# Designing a nanobody against a bacterial dehydratase

The target is a bacterial dehydratase.

Target sequence: MSARISYDEVSVGQQIAEEVVTLRRVDLLRYCGACSDFTGTHWNERIAKSVGLPNVISHGTLNIAVATRIVSDWLGDPAAVLGYDVTRFSHPVVVPDDDEGGHMIVRAVVEDKADDRRAVIRLTAKTPDGKQVMGGARVSVQLA

Starting nanobody, numbered sequentially along its chain: EVQLVESGGGLVQAGGSLRLSCVASGITLGSQWMAWYRQPPGNERDWVATIFGDFTFYADSVKGRFTVSRDNAKNTLYLQMNSLEPEDTATYYCWDDYYDIWGQGTLVTVSS

This is the structural model for those sequences.
Amino acid sequence: MSARISYDEVSVGQQIAEEVVTLRRVDLLRYCGACSDFTGTHWNERIAKSVGLPNVISHGTLNIAVATRIVSDWLGDPAAVLGYDVTRFSHPVVVPDDDEGGHMIVRAVVEDKADDRRAVIRLTAKTPDGKQVMGGARVSVQLA
Amino acid sequence: EVQLVESGGGLVQAGGSLRLSCVASGITLGSQWMAWYRQPPGNERDWVATIFGDFTFYADSVKGRFTVSRDNAKNTLYLQMNSLEPEDTATYYCWDDYYDIWGQGTLVTVSS
């Protein structure tokens, strides 16, 4: 399979996406099962509050995973995602048990292009009040 | 040149309402991320509300009382403030994410 995005049509500095990601409590529960991380702060409100959080929070790894999905959707081919890096998870995404859930605003920008028709996409993710969710987030991709 | 200009502030009694405007020039408003912040006298700037496309988000202290909206035909961001309290006294600023710019602010004073 190959990406639908041509290397020659992509420019460094190009913003490829900006999107609101909504996470609800059930998404966190599903992810607990999928990754076998049942740390109580991700599903148990009483535990989360007992350690000083305002409510249950999303897994850092779920945050980067859903942000990376934005890149794979742009590519049109999930096999074109070669990998990702993240330096740190800086601020939690708080996910109340309600119909609104928690949110982060994700921006994806082409940071660099390589000779082997590859590119690096920088991800930034912030909560609606402007707090950075993750630092040093990048996705390596294979372009057509 | 990109500018944001707030207006609509003033003195109002507790329980009253005001609508703030933020007129953009040099930029065409659309679905981009914009926000309102406020700075109470002698305090730090606090987040009030965010708009991005059809999404709106509010600080807990203003939820249910304030409404952020955007009129792209007028290139203007609004903040409707209802049931005002003395604790809402602050200089209110609009902010645009794309250019990372702030307006000059508009003062709201709520008297008891």

All structures and outcomes here are computed predictions, untested by experiment.

## CDR2 and its CDR1 neighbor

Problem: In the starting design, our initial reference, binder F55 rests against target V20. Does F55H leave predicted affinity intact?

Solution: Predicted affinity actually rises sharply, and this design becomes the reference. H55 still touches V20, while binder W33 gains packing against target P128 and binder W47 hydrogen-bonds to its backbone. A ring with a polar group may suit position 55 better than a purely hydrophobic one.

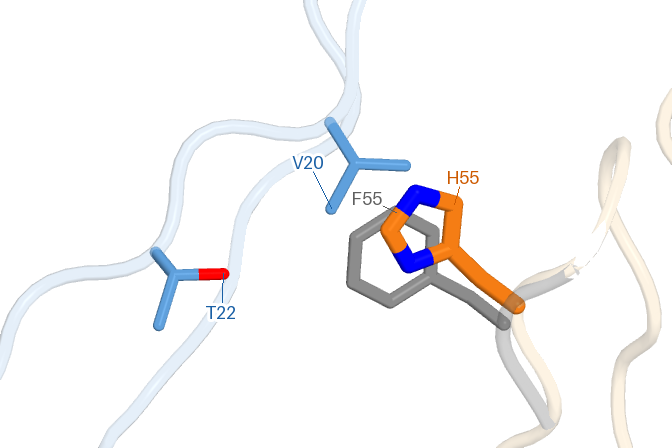
F55H near target V20 and T22, with the old side chain gray, the new one orange and target residues blue. These views use one predicted model apiece and draw its polar contacts as dashes; the discussion ignores those that don't recur across predictions.

Problem: Binder W33 lies against target I105, K126, P128 and G130, and H55 against V20. Does combining W33F and H55Y improve predicted binding, or is it a liability?

Solution: It is a major predicted liability, with no reliable pose. Phenylalanine may be too small to cover tryptophan's patch, but this design cannot separate the mutations.

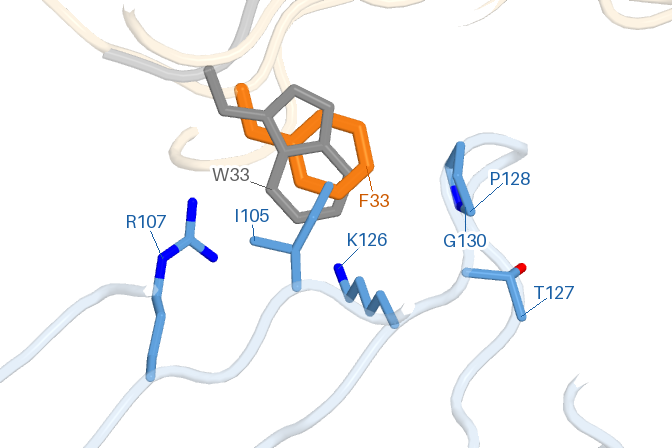
W33F among target I105, K126, P128 and G130.

Problem: Binder T50 hydrogen-bonds to target P128's backbone, F52 covers target E18, E19, V20 and I105, and F57 touches target H103 and P128. Do T50A, F52D and F57Y together weaken predicted binding?

Solution: Yes, greatly, and the binder's placement becomes uncertain. Losing threonine's hydroxyl and putting an acid near target E18 are both plausible causes.

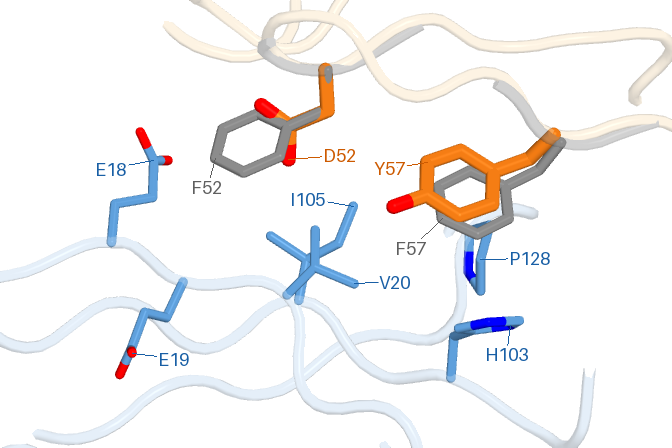
F52D and F57Y, overlaid on the earlier pose, near target E18, V20, H103 and P128.

## CDR2 and CDR3

Problem: Binder F57 contacts target H103 and P128, while binder D97 forms a salt bridge with target R107 near the like-charged E18. Do F57M and D97E leave predicted affinity intact?

Solution: No, predicted affinity drops steeply. M57 adds contact with target V20 and E97 also pairs with target K126, but binder W47 loses its hydrogen bond to P128. The added contacts do not explain the drop; flexible methionine may be a poor substitute for a flat ring.

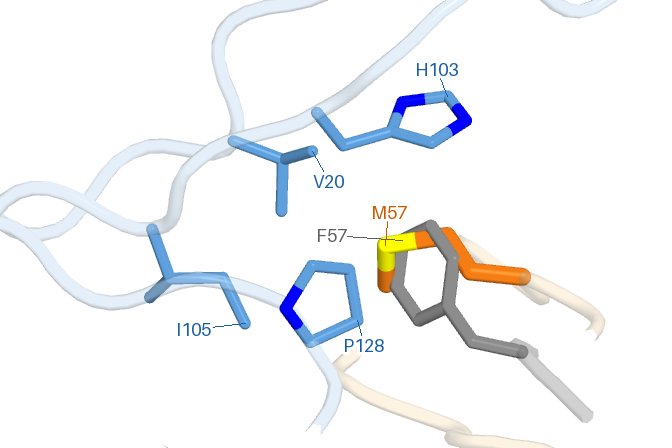
F57M beside target V20, H103, I105 and P128.

Problem: Binder F52 spans target E18, E19, V20 and I105. Does F52W improve predicted binding, or is it a liability?

Solution: It is a serious predicted liability. W52 gains a hydrogen bond to E18 but loses I105, suggesting that the larger ring fits this hydrophobic patch poorly.

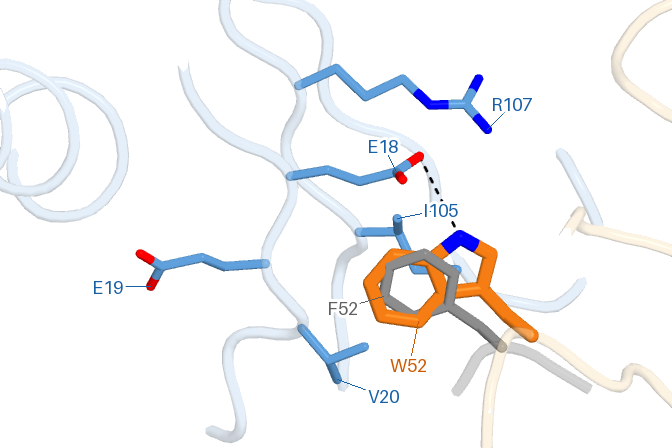
F52W beside target E18, E19, V20 and I105.

Problem: Binder D97 sits between attraction to target R107 and repulsion from target E18. Does D97Q weaken predicted binding?

Solution: Yes, by a wide margin. Neutral Q97 only grazes target E18 and K126, and both the salt bridge and binder W47's hydrogen bond disappear. The attraction apparently outweighs the repulsion.

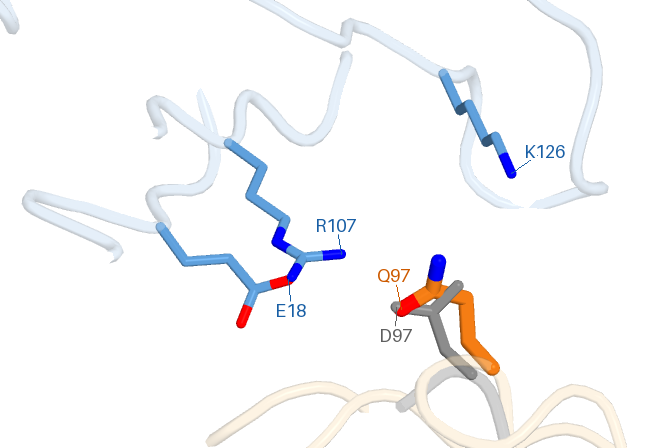
D97Q near target E18, R107 and K126.

Problem: Binder F52 covers target E18, E19, V20 and I105, D97 pairs with target R107, and Y98 has no consistent partner. Do F52I, D97E and Y98P leave predicted affinity intact?

Solution: Predicted affinity actually increases, and all three mutations enter the reference. I52 keeps E18, V20 and I105, E97 keeps the salt bridge, and P98 makes no lasting contact. The contacts change too little to assign credit.

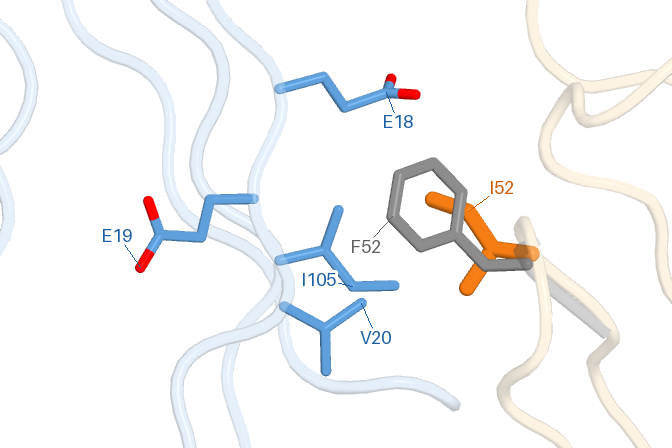
F52I against target E18, E19, V20 and I105.

Problem: Binder I52 now touches target E18, V20 and I105. Does the reversion I52F improve predicted binding, or is it a liability?

Solution: It is a large predicted liability, although F52 touches the same residues. This isolates isoleucine's value in this background, probably a matter of shape: a compact, branched side chain may nest better against V20 and I105.

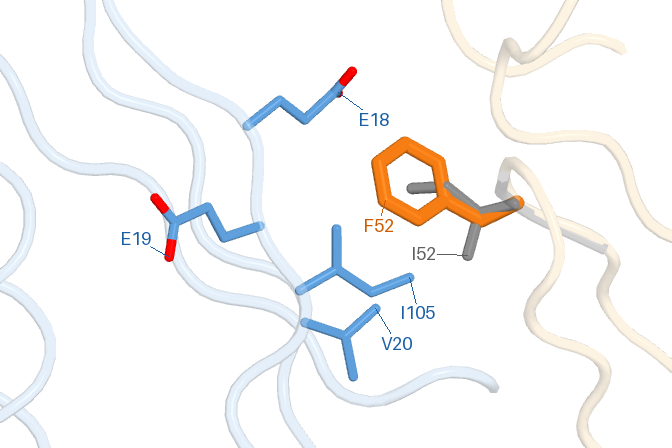
I52F against target E18, E19, V20 and I105.

## Around target E18 and R107

Problem: Binder Q32 and G53 make no regular contact with the target. Do Q32R and G53K weaken predicted binding?

Solution: No, they strengthen predicted binding, and both join the reference. K53 lies along target E18 and hydrogen-bonds to its backbone, while R32 finds no steady partner. Binder Y37 gains a hydrogen bond to target D129's backbone and E97 a salt bridge to target K126, though T50 loses some packing on P128. Lysine beside an acidic residue is an appealing explanation, but neither mutation is tested alone.

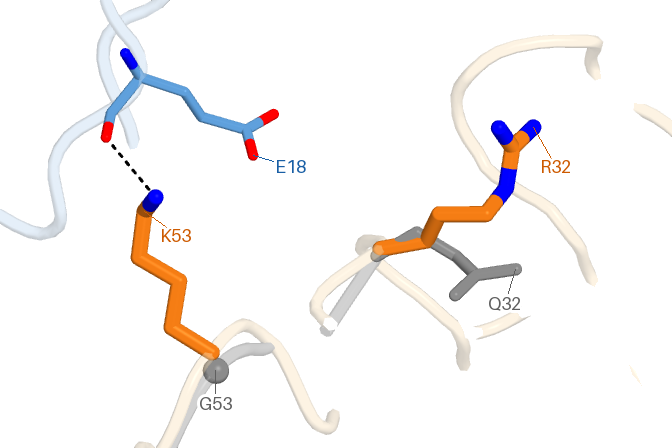
G53K and Q32R, shown with target E18.

Problem: Binder T50 bonds to target P128's backbone, I52 touches target E18, V20 and I105, and F57 now spans target V20, H103 and P128. Do T50Y, I52Q and F57G leave predicted affinity intact?

Solution: No, predicted affinity plunges, and no dependable pose emerges. Crowding at 50, polarity at 52 and the missing ring at 57 could each contribute.

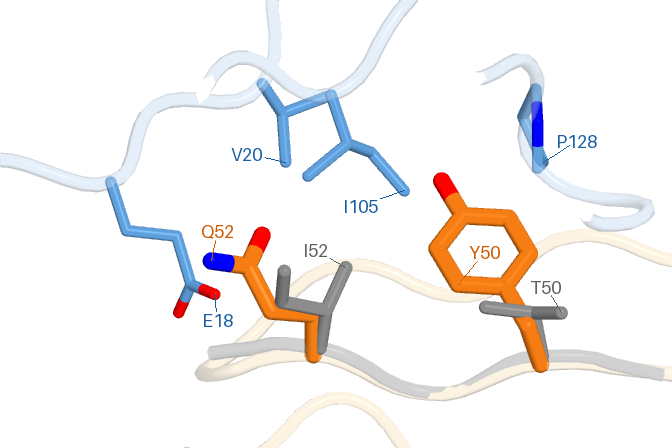
I52Q and T50Y, overlaid on the earlier pose, near target E18, V20, I105 and P128.

Problem: Binder E97 forms salt bridges with target R107 and K126. Does E97D improve predicted binding, or is it a liability?

Solution: It is a predicted liability. D97 keeps both partners but sits close to the like-charged target E18, and binder K53 loses its packing there. Glutamate's extra length may place the charge more favorably.

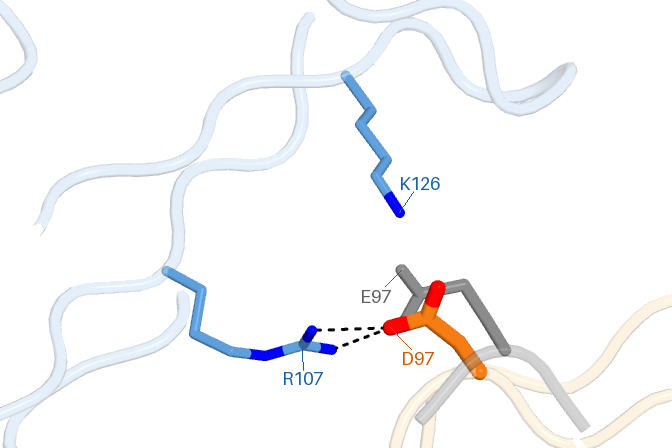
E97D facing target R107 and K126.

## Around target V20 and I105

Problem: Binder I52 meets target E18, V20 and I105, K53 bonds to E18's backbone, and F57 meets target V20, H103 and P128. Do I52L, K53F and F57Y weaken predicted binding?

Solution: Yes, severely, leaving no trustworthy pose. Replacing lysine removes a positive charge beside E18, though leucine's different branching or tyrosine's hydroxyl could also be responsible.

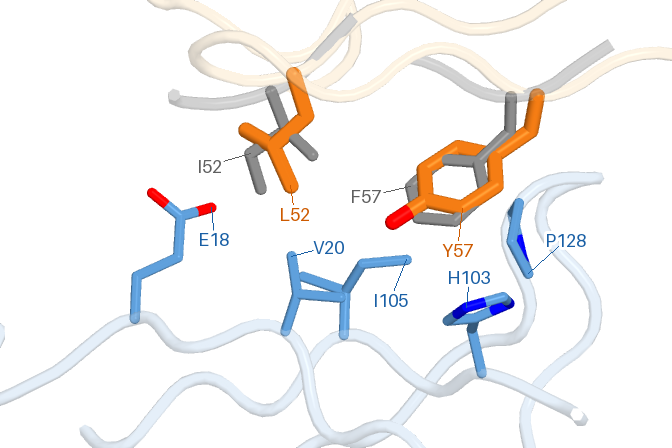
F57Y and I52L near target E18, V20, H103, I105 and P128.

Problem: Binder I52 nestles against target E18, V20 and I105. Does I52E leave predicted affinity intact?

Solution: No, predicted affinity drops. E52 still touches E18 and I105, and binder T50 regains packing on target P128, but the V20 contact is gone. That loss and repulsion from E18 are the likely costs.

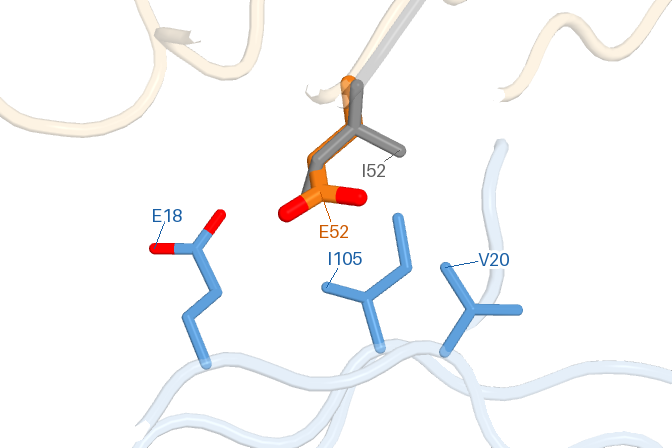
I52E beside target E18, V20 and I105.

Problem: Binder W33 covers target I105, K126 and P128, I52 covers E18, V20 and I105, and F57 covers V20, H103 and P128. Does combining W33L, I52H and F57M improve predicted binding, or is it a liability?

Solution: It is a heavy predicted liability, with the binding position unresolved. Much of the hydrophobic face changes at once, so no single mutation can be blamed.

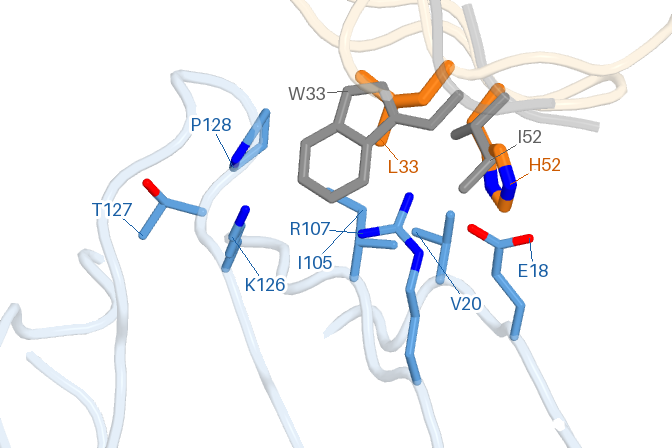
W33L and I52H near target E18, V20, I105, K126 and P128.

## Polar contacts and the CDR2 tip

Problem: Binder T50 and K53 hydrogen-bond to the target backbone at P128 and E18 respectively, and E97 pairs with target R107 and K126. Do T50I, K53N and E97K weaken predicted binding?

Solution: Yes, drastically, and no convincing pose remains. Lysine at 97 would face positive charges, a likely cause, although the other mutations may also disrupt hydrogen bonds.

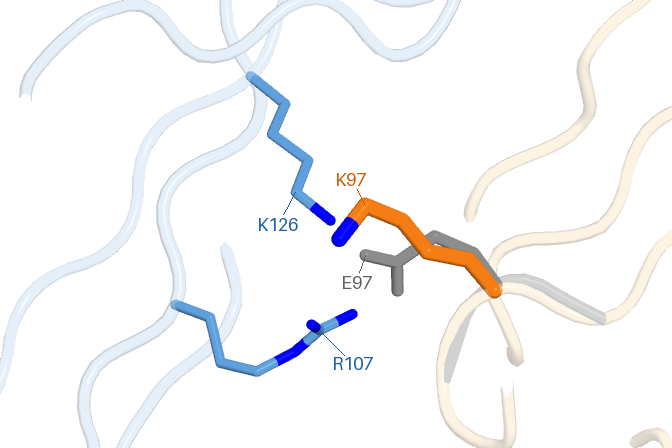
E97K, overlaid on the earlier pose, facing target R107 and K126.

Problem: Binder H55 touches target V20. Does H55Y leave predicted affinity intact?

Solution: Yes, predicted affinity is about the same, and the reference keeps H55. Y55 also touches V20 and likewise offers a ring with a polar group. This points to W33F as the trouble in the earlier pairing with H55Y, although the background has since changed.

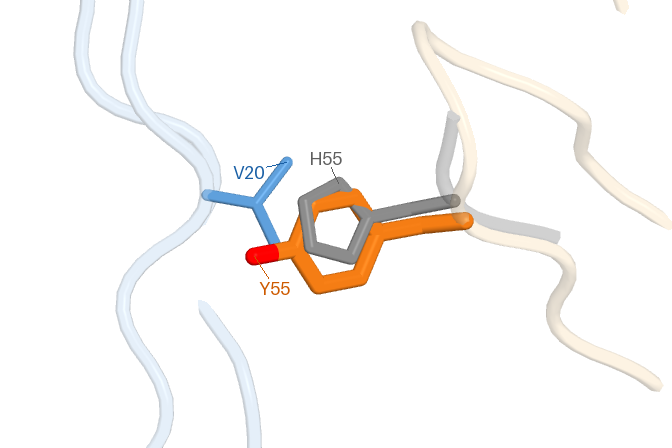
H55Y beside target V20.

## What the target wants

The best design carries Q32R, F52I, G53K, F55H, D97E and Y98P, and is predicted to bind far better than the start.

Final sequence: EVQLVESGGGLVQAGGSLRLSCVASGITLGSRWMAWYRQPPGNERDWVATIIKDHTFYADSVKGRFTVSRDNAKNTLYLQMNSLEPEDTATYYCWDEPYDIWGQGTLVTVSS

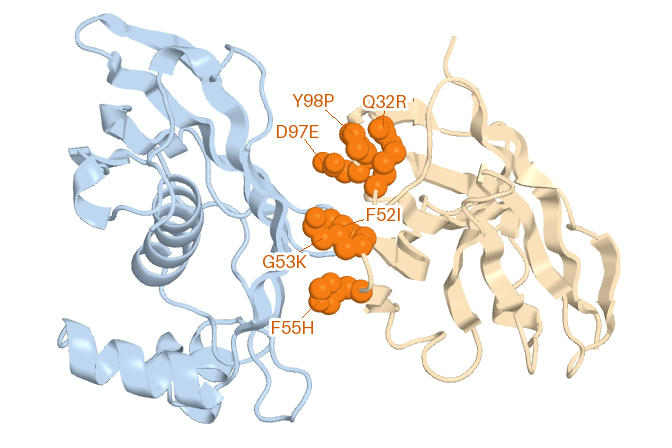
The final complex, with the target pale blue, the binder pale orange and side chains that differ from the start as orange spheres.

The predictions favor compact, hydrophobic isoleucine at binder position 52 against target V20 and I105, and histidine or tyrosine at 55. They favor an acid at 97, preferably glutamate, facing target R107 and K126. Binder K53, beside target E18, helps as part of a pair with R32.

The predictions also support keeping binder W33, T50 and F57 around target P128, although these are only changed in combinations. The binder's framework completes the modelled interface: W47 and Y37 hydrogen-bond to the target backbone at P128 and D129 respectively, and K63 pairs with target E100.

They argue against large rings or negative charge at 52, losing the acid at 97, and replacing several of the central contact residues at once.